The target is a DUF6922 domain-containing protein from Candidatus Beckwithbacteria, possibly a single domain of it. Its binding site combined helical surface with an exposed loop, and the binder was a nanobody. No affinities or structures were measured; everything described here is a prediction.

Target sequence: MIPKHLPKKFYKFFWDTPLEQLNLDTHRRYVAERLLENGNVESVVWLKKTFGKDFIIGIVKTSRSISRKTANFFHNIYNIPKEEILCFQEDFRQKHRQIWID

Starting nanobody, numbered sequentially rather than by an antibody scheme: QVQLQESGGGLVQAGGSLRLSCAASEHIRNVYSNGWFRQAPGKEREFVAAIRVSNGNTYYADSVKGRFTISRDNAKRTQYLQMSSLKPEDTAVYYCAASARRRSGGPGGGPVYWGQGTQVTVSS

Modelled complex:
Amino acid sequence: MIPKHLPKKFYKFFWDTPLEQLNLDTHRRYVAERLLENGNVESVVWLKKTFGKDFIIGIVKTSRSISRKTANFFHNIYNIPKEEILCFQEDFRQKHRQIWID
Amino acid sequence: QVQLQESGGGLVQAGGSLRLSCAASEHIRNVYSNGWFRQAPGKEREFVAAIRVSNGNTYYADSVKGRFTISRDNAKRTQYLQMSSLKPEDTAVYYCAASARRRSGGPGGGPVYWGQGTQVTVSS
């Protein structure tokens, strides 16, 4: 069962987010990406309990918003083949970097 | 590549003031929010302050409300943290942050970029 509200101890990781507009069901990808990249061990445990391991693995594989460091960490923990992880592909890194520089 | 750099840290006596600055080496197009964090020795990095670029709304940790003010000069694309009534427990490495606007819809910002940190030491 997905709780109605983000636990207050994790509010600090959403410092840029209007929390009153945060819906844990519809924004579950946003919440997961933020906590995997910027959270702590407790927040990752909460993610796994709330949304399940397979959801986290799917986010790690497909996210355009997590770092290589984060992806490598979860590659090792969950034994995710590197070739299945989007952010390790050279073409993705080049295109994503260019989007940031204008 | 985008690099954030803090400046203005240093040693100050309790009750004193400091102003921290944060600038990007390259302009981040579409900054969503700016923020400040701090990390004292042996402690986790904690949120200090944030400002939403589009409307200027500000947010503060309870421990700094009324003493710290975050601001942004949109023309210079520089953010500031004015710290007043400093206490020894404010001693920490201070990090600036910027979140970019999301490419897709959603309630907050997208990727976050961090600065290198500047030391603030408050002596009694």

Initially, the nanobody's Ser33, Phe37, Phe47, Ala50, Ala97, Ser99 and Val112 surrounded target Trp15. Its CDR3 loop also hydrogen-bonded to target Asp16 and Arg34 and rested against Thr17, His27 and Tyr30.

The first trial changed tyrosine 32 to lysine and asparagine 34 to tyrosine, both in CDR1, and predicted binding was reduced. Tyr32 had packed against target Asp16, while Asn34 grazed Trp15. The variant could not be placed reliably, leaving the cause uncertain, and the starting sequence remained the working design.

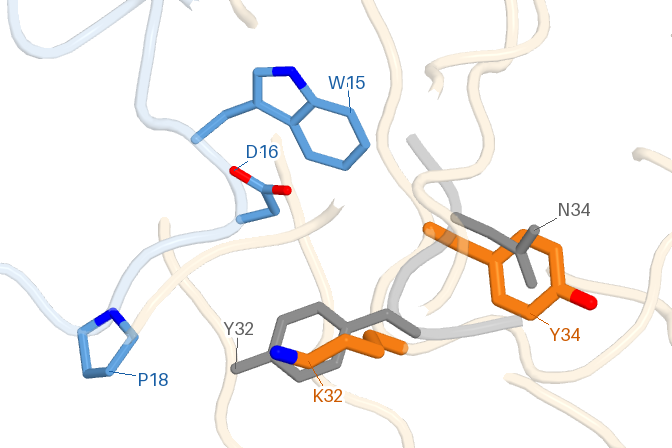
Tyrosine 32 to lysine and asparagine 34 to tyrosine near target Trp15, Asp16 and Pro18, with old side chains gray, new ones orange and target residues blue. The close-ups each come from a single predicted structure, whose polar contacts are dashed; the discussion ignores those that don't recur across predictions.

The second trial changed tyrosine 32 to histidine and, in CDR3, alanine 98 to leucine. Predicted binding was essentially unchanged. Histidine, another flat ring, still lay against target Asp16, and leucine reached Trp15 as faintly as alanine had. Neither was kept.

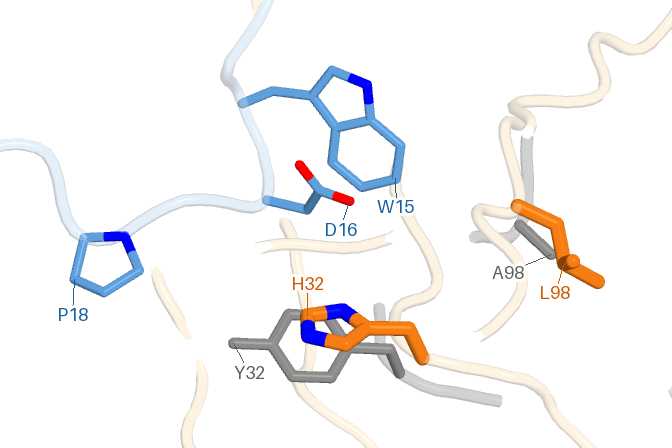
Tyrosine 32 to histidine and alanine 98 to leucine near target Trp15 and Asp16.

The third trial paired tyrosine 59 to serine in CDR2 with proline 107 to isoleucine in CDR3, and predicted binding improved. Position 59 had no lasting contact either way. Isoleucine kept proline's contacts with target Thr17, His27 and Tyr30 and added Pro18, Gln21 and Leu22, suggesting that its branched hydrocarbon covered this partly nonpolar patch better. Both replacements entered the working design.

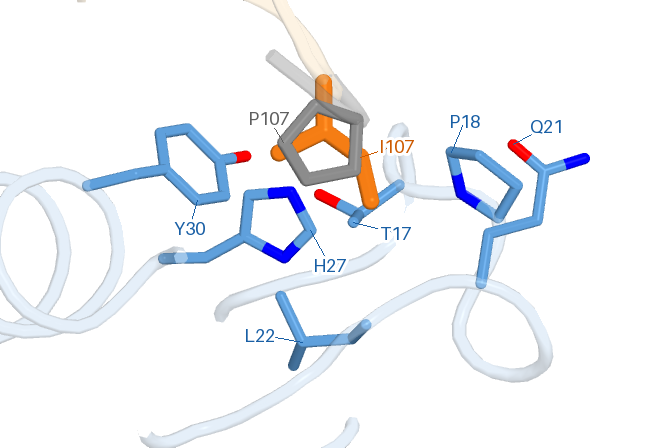
Proline 107 to isoleucine among target Thr17, Pro18, Gln21, Leu22, His27 and Tyr30.

Serine 59 to aspartate and isoleucine 107 to tyrosine, tested in the fourth trial, were expected to reduce affinity greatly. The pair added a charge at a previously unengaged position and a ring at a well-packed one. Without a dependable pose, neither could be blamed individually, and both were dropped.

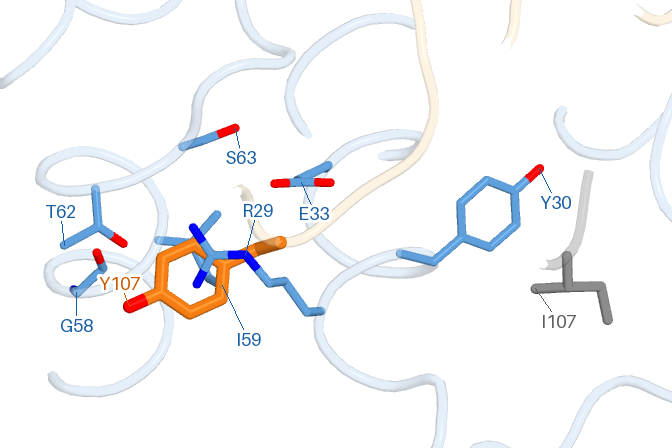
Isoleucine 107 to tyrosine, laid onto the earlier pose, with target Arg29, Tyr30 and Glu33.

The fifth trial changed asparagine 30 to glycine in CDR1 and isoleucine 107 to glutamate. Predicted binding fell sharply, and the variant, which had no credible pose, was discarded. Glycine removed the side chain of a residue that had hydrogen-bonded to target Asp102, while glutamate may have been costly to bury near target Pro18 and Leu22.

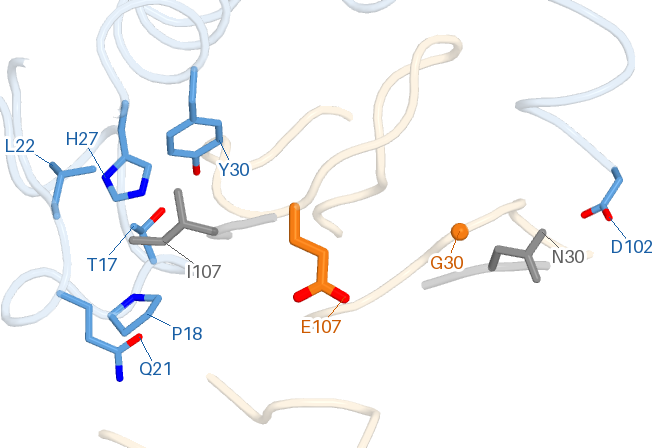
Asparagine 30 to glycine and isoleucine 107 to glutamate, laid onto the earlier pose, with target Pro18, Leu22, Tyr30 and Asp102.

In the sixth trial, glycine 109 to leucine and valine 112 to tyrosine, both in CDR3, greatly reduced predicted binding. Gly109 had hydrogen-bonded through its backbone to target Asp16 and Arg34, and Val112 had flanked Trp15. Added bulk may have crowded these contacts, but no reliable pose emerged. The working design stayed unchanged.

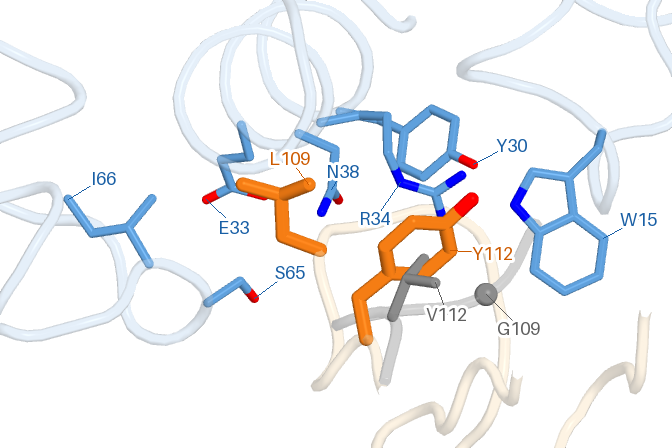
Glycine 109 to leucine and valine 112 to tyrosine, laid onto the earlier pose, with target Trp15, Tyr30 and Arg34.

The seventh trial, isoleucine 107 to tyrosine with glycine 109 to proline, was expected to enhance affinity. Tyrosine preserved the packing and added hydrogen bonds to the backbone of target Pro18 and Leu22. Proline traded glycine's hydrogen bonds for packing on target Asp16 and Tyr30, perhaps also stiffening the loop. Elsewhere, the nanobody's N-terminal region and CDR1 gained contacts with the target's tail. Both replacements were kept. Since tyrosine had fared poorly alongside Asp59 and Gly109, its value apparently depended on context.

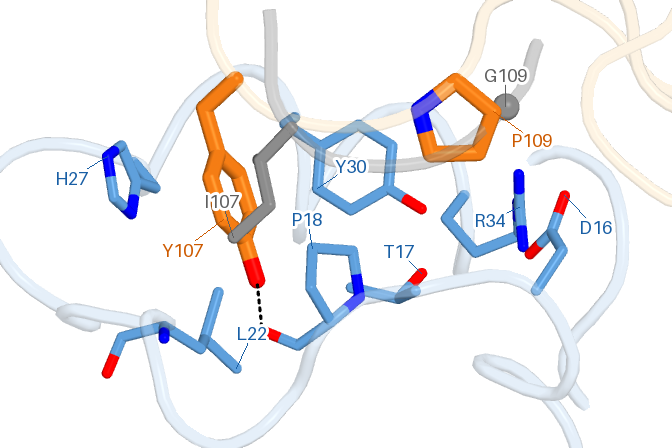
Isoleucine 107 to tyrosine and glycine 109 to proline with target Asp16, Pro18, Leu22 and Tyr30.

The eighth trial returned tyrosine 107 to isoleucine and changed glycine 110 to isoleucine, also in CDR3. Predicted binding was much reduced. The pose shifted, and tyrosine's hydrogen bonds and the tail contacts disappeared. Ile110 made only glancing contacts, as glycine had, and may have restricted the loop's shape. Neither was retained.

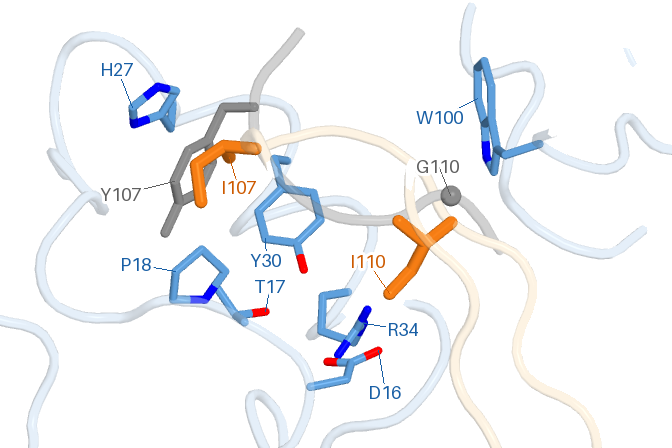
Tyrosine 107 to isoleucine and glycine 110 to isoleucine with target Asp16, Pro18, Tyr30 and Arg34.

Predicted binding was reduced in the ninth trial, which combined arginine 103 to serine in CDR3 with tyrosine 107 to leucine. Position 103 made no persistent contact in either form. Leucine covered most of the same patch but, lacking a hydroxyl, lost the hydrogen bonds. The pose shifted, exchanging the tail contacts for new ones made by the nanobody's Tyr32 and Ser33. The variant was set aside.

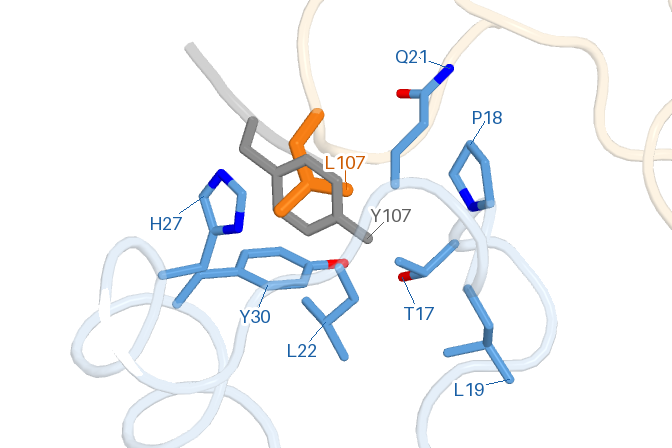
Tyrosine 107 to leucine with target Thr17, Gln21, Leu22, His27 and Tyr30.

The tenth trial changed asparagine 57 to aspartate in CDR2 and glycine 108 to methionine in CDR3, improving predicted binding. Position 57 remained without a steady partner. Glycine had only brushed target Tyr30, whereas the long, flexible methionine packed on Pro18, Gln21, Leu22, His27 and Tyr30, taking over much of the nanobody Tyr107's patch. This plausibly explained the gain, which came despite losing the tail contacts. Both were carried forward.

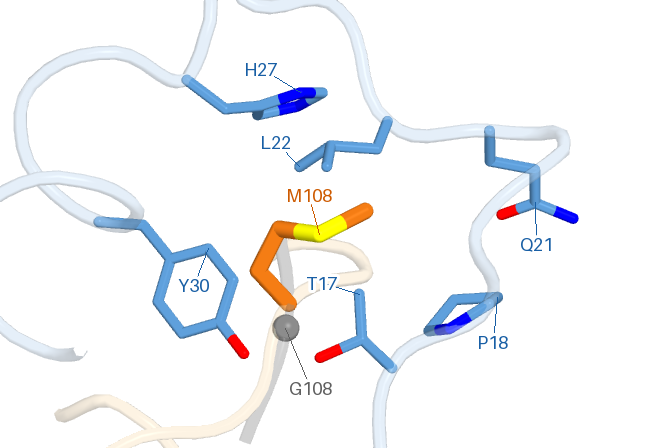
Glycine 108 to methionine among target Pro18, Gln21, Leu22, His27 and Tyr30.

The eleventh trial combined serine 99 to glycine in CDR3 with tyrosine 107 to isoleucine, and was expected to reduce affinity greatly. Ser99 had packed on target Trp15 and Asp16 and hydrogen-bonded to the latter; glycine hardly reached Trp15. The nanobody bound in another pose, moving position 107 from target Gln21 to Gly39 and Asn40. Both replacements were dropped.

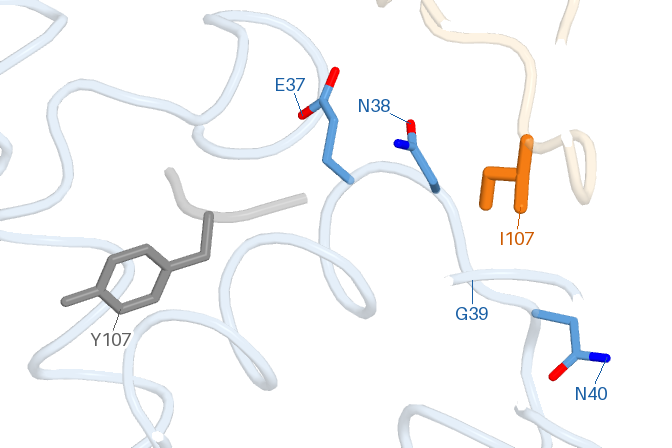
Tyrosine 107 to isoleucine near target Gly39 and Asn40, with the old binder laid onto the new pose.

The twelfth trial tested serine 99 to glycine alone, and predicted binding again fell steeply. Contact with target Asp16 vanished, Trp15 was only grazed, and the pose changed. This replacement was therefore damaging by itself, probably because the small side chain had helped seat the loop against those residues. Serine stayed.

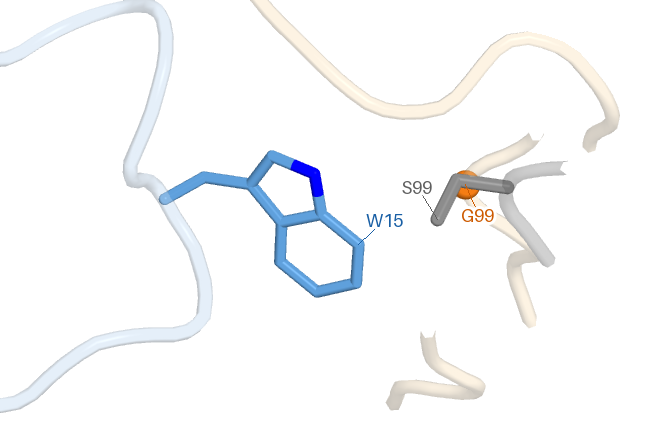
Serine 99 to glycine beside target Trp15, with the old binder laid onto the new pose.

In the thirteenth trial, serine 59 to aspartate alone improved predicted binding. Where serine had no steady partner, aspartate formed a salt bridge with target Lys8 and packed on Tyr11 and Lys12, its negative charge apparently suiting this lysine-bearing helix. The pose shifted, bringing the nanobody's Tyr32 onto target Asp16 and Thr17, although Ser99 lost its hydrogen bond. Aspartate joined the working design, in contrast to its showing in the fourth trial's different sequence.

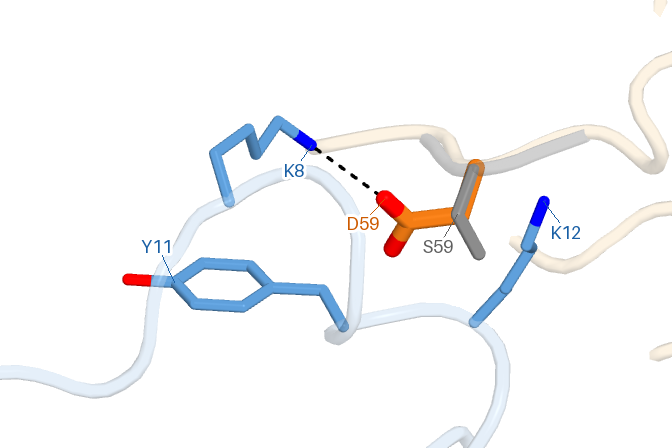
Serine 59 to aspartate with target Lys8, Tyr11 and Lys12, the old binder laid onto the new pose.

Aspartate 59 to arginine and proline 109 to tyrosine, in the fourteenth trial, greatly reduced predicted binding. Arginine lost the salt bridge, perhaps repelled by the lysines, and contacted target Trp15 instead. Position 109 left target Asp16 and Tyr30 for Glu33 and Ser65, and the shifted pose cost the nanobody's Tyr32 its contacts with Asp16 and Thr17. Neither was kept.

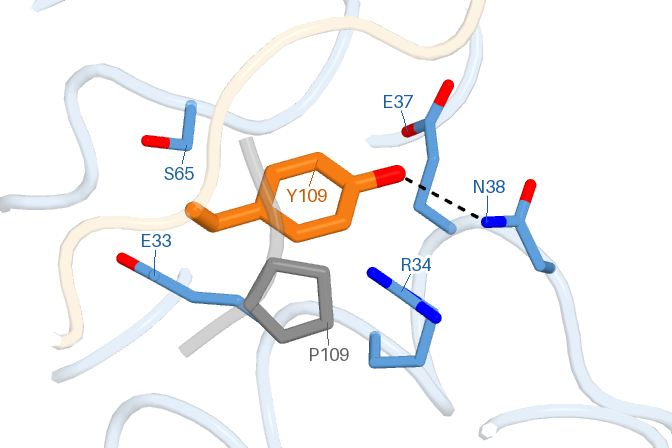
Proline 109 to tyrosine near target Glu33 and Ser65, with the old binder laid onto the new pose.

The fifteenth trial changed tyrosine 32 to asparagine and serine 33 to phenylalanine in CDR1. Predicted binding dropped heavily. Tyr32 had packed along target Asp16, Thr17 and Pro18 and hydrogen-bonded to the backbone of Thr17 and Leu19; the shorter asparagine held none of this. Phenylalanine packed widely but lost serine's hydrogen bond to the target Trp15 backbone. The extra packing apparently could not compensate, and both were dropped.

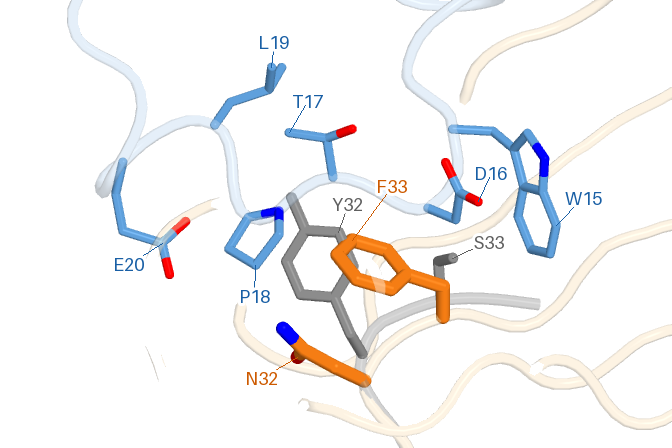
Tyrosine 32 to asparagine and serine 33 to phenylalanine along target residues Trp15 to Glu20.

The sixteenth trial, serine 33 to threonine with tyrosine 107 to leucine, was expected to reduce affinity. Threonine preserved serine's contacts, and leucine kept tyrosine's while adding target Pro18. However, the nanobody's Ala50 lost target Trp15, and Met108 and Pro109 lost Tyr30, suggesting that the new shapes disturbed their neighbors. The working design was retained.

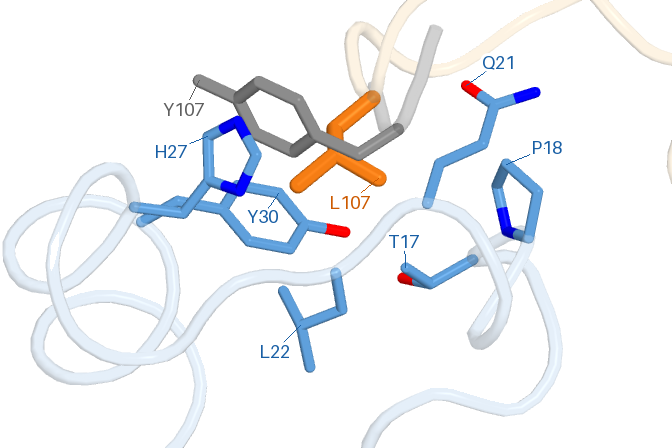
Tyrosine 107 to leucine with target Pro18, Gln21, Leu22, His27 and Tyr30.

The best design came from the thirteenth trial and carried Asp57, Asp59, Tyr107, Met108 and Pro109. Its interface was confidently modelled, and its predicted binding was far better than the start's.

Final sequence: QVQLQESGGGLVQAGGSLRLSCAASEHIRNVYSNGWFRQAPGKEREFVAAIRVSNGDTDYADSVKGRFTISRDNAKRTQYLQMSSLKPEDTAVYYCAASARRRSGGYMPGPVYWGQGTQVTVSS

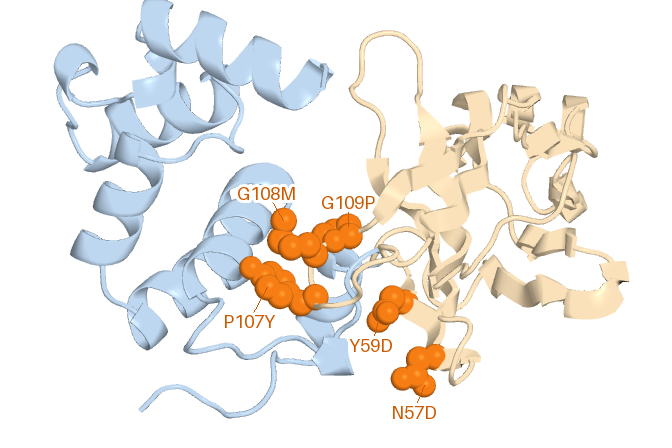
The final complex, with the target pale blue, the nanobody pale orange and side chains differing from the start as orange spheres.

The predictions favored enclosing target Trp15 with the nanobody's aromatic Phe37 and Phe47 and compact side chains at 33, 50, 97, 99 and 112. They favored a ring at 32 along target Asp16 to Pro18, and Tyr107, Met108 and Pro109 together over the patch around target Tyr30. Acidic side chains suited the target's lysines: Asp59 paired with Lys8, Asp62 with Lys12 and Glu44 with Lys69. The nanobody's Arg52 also bonded to the target backbone, and Arg101 paired with target Glu20.

The clearest thing to avoid was glycine at 99. Arginine at 59, glutamate at 107, lysine or asparagine at 32, and bulky replacements at 33, 109, 110 or 112 also accompanied weaker predicted binding, though only in paired changes. Once Tyr107 and Pro109 were in place, no variant with leucine or isoleucine at 107 matched the working design.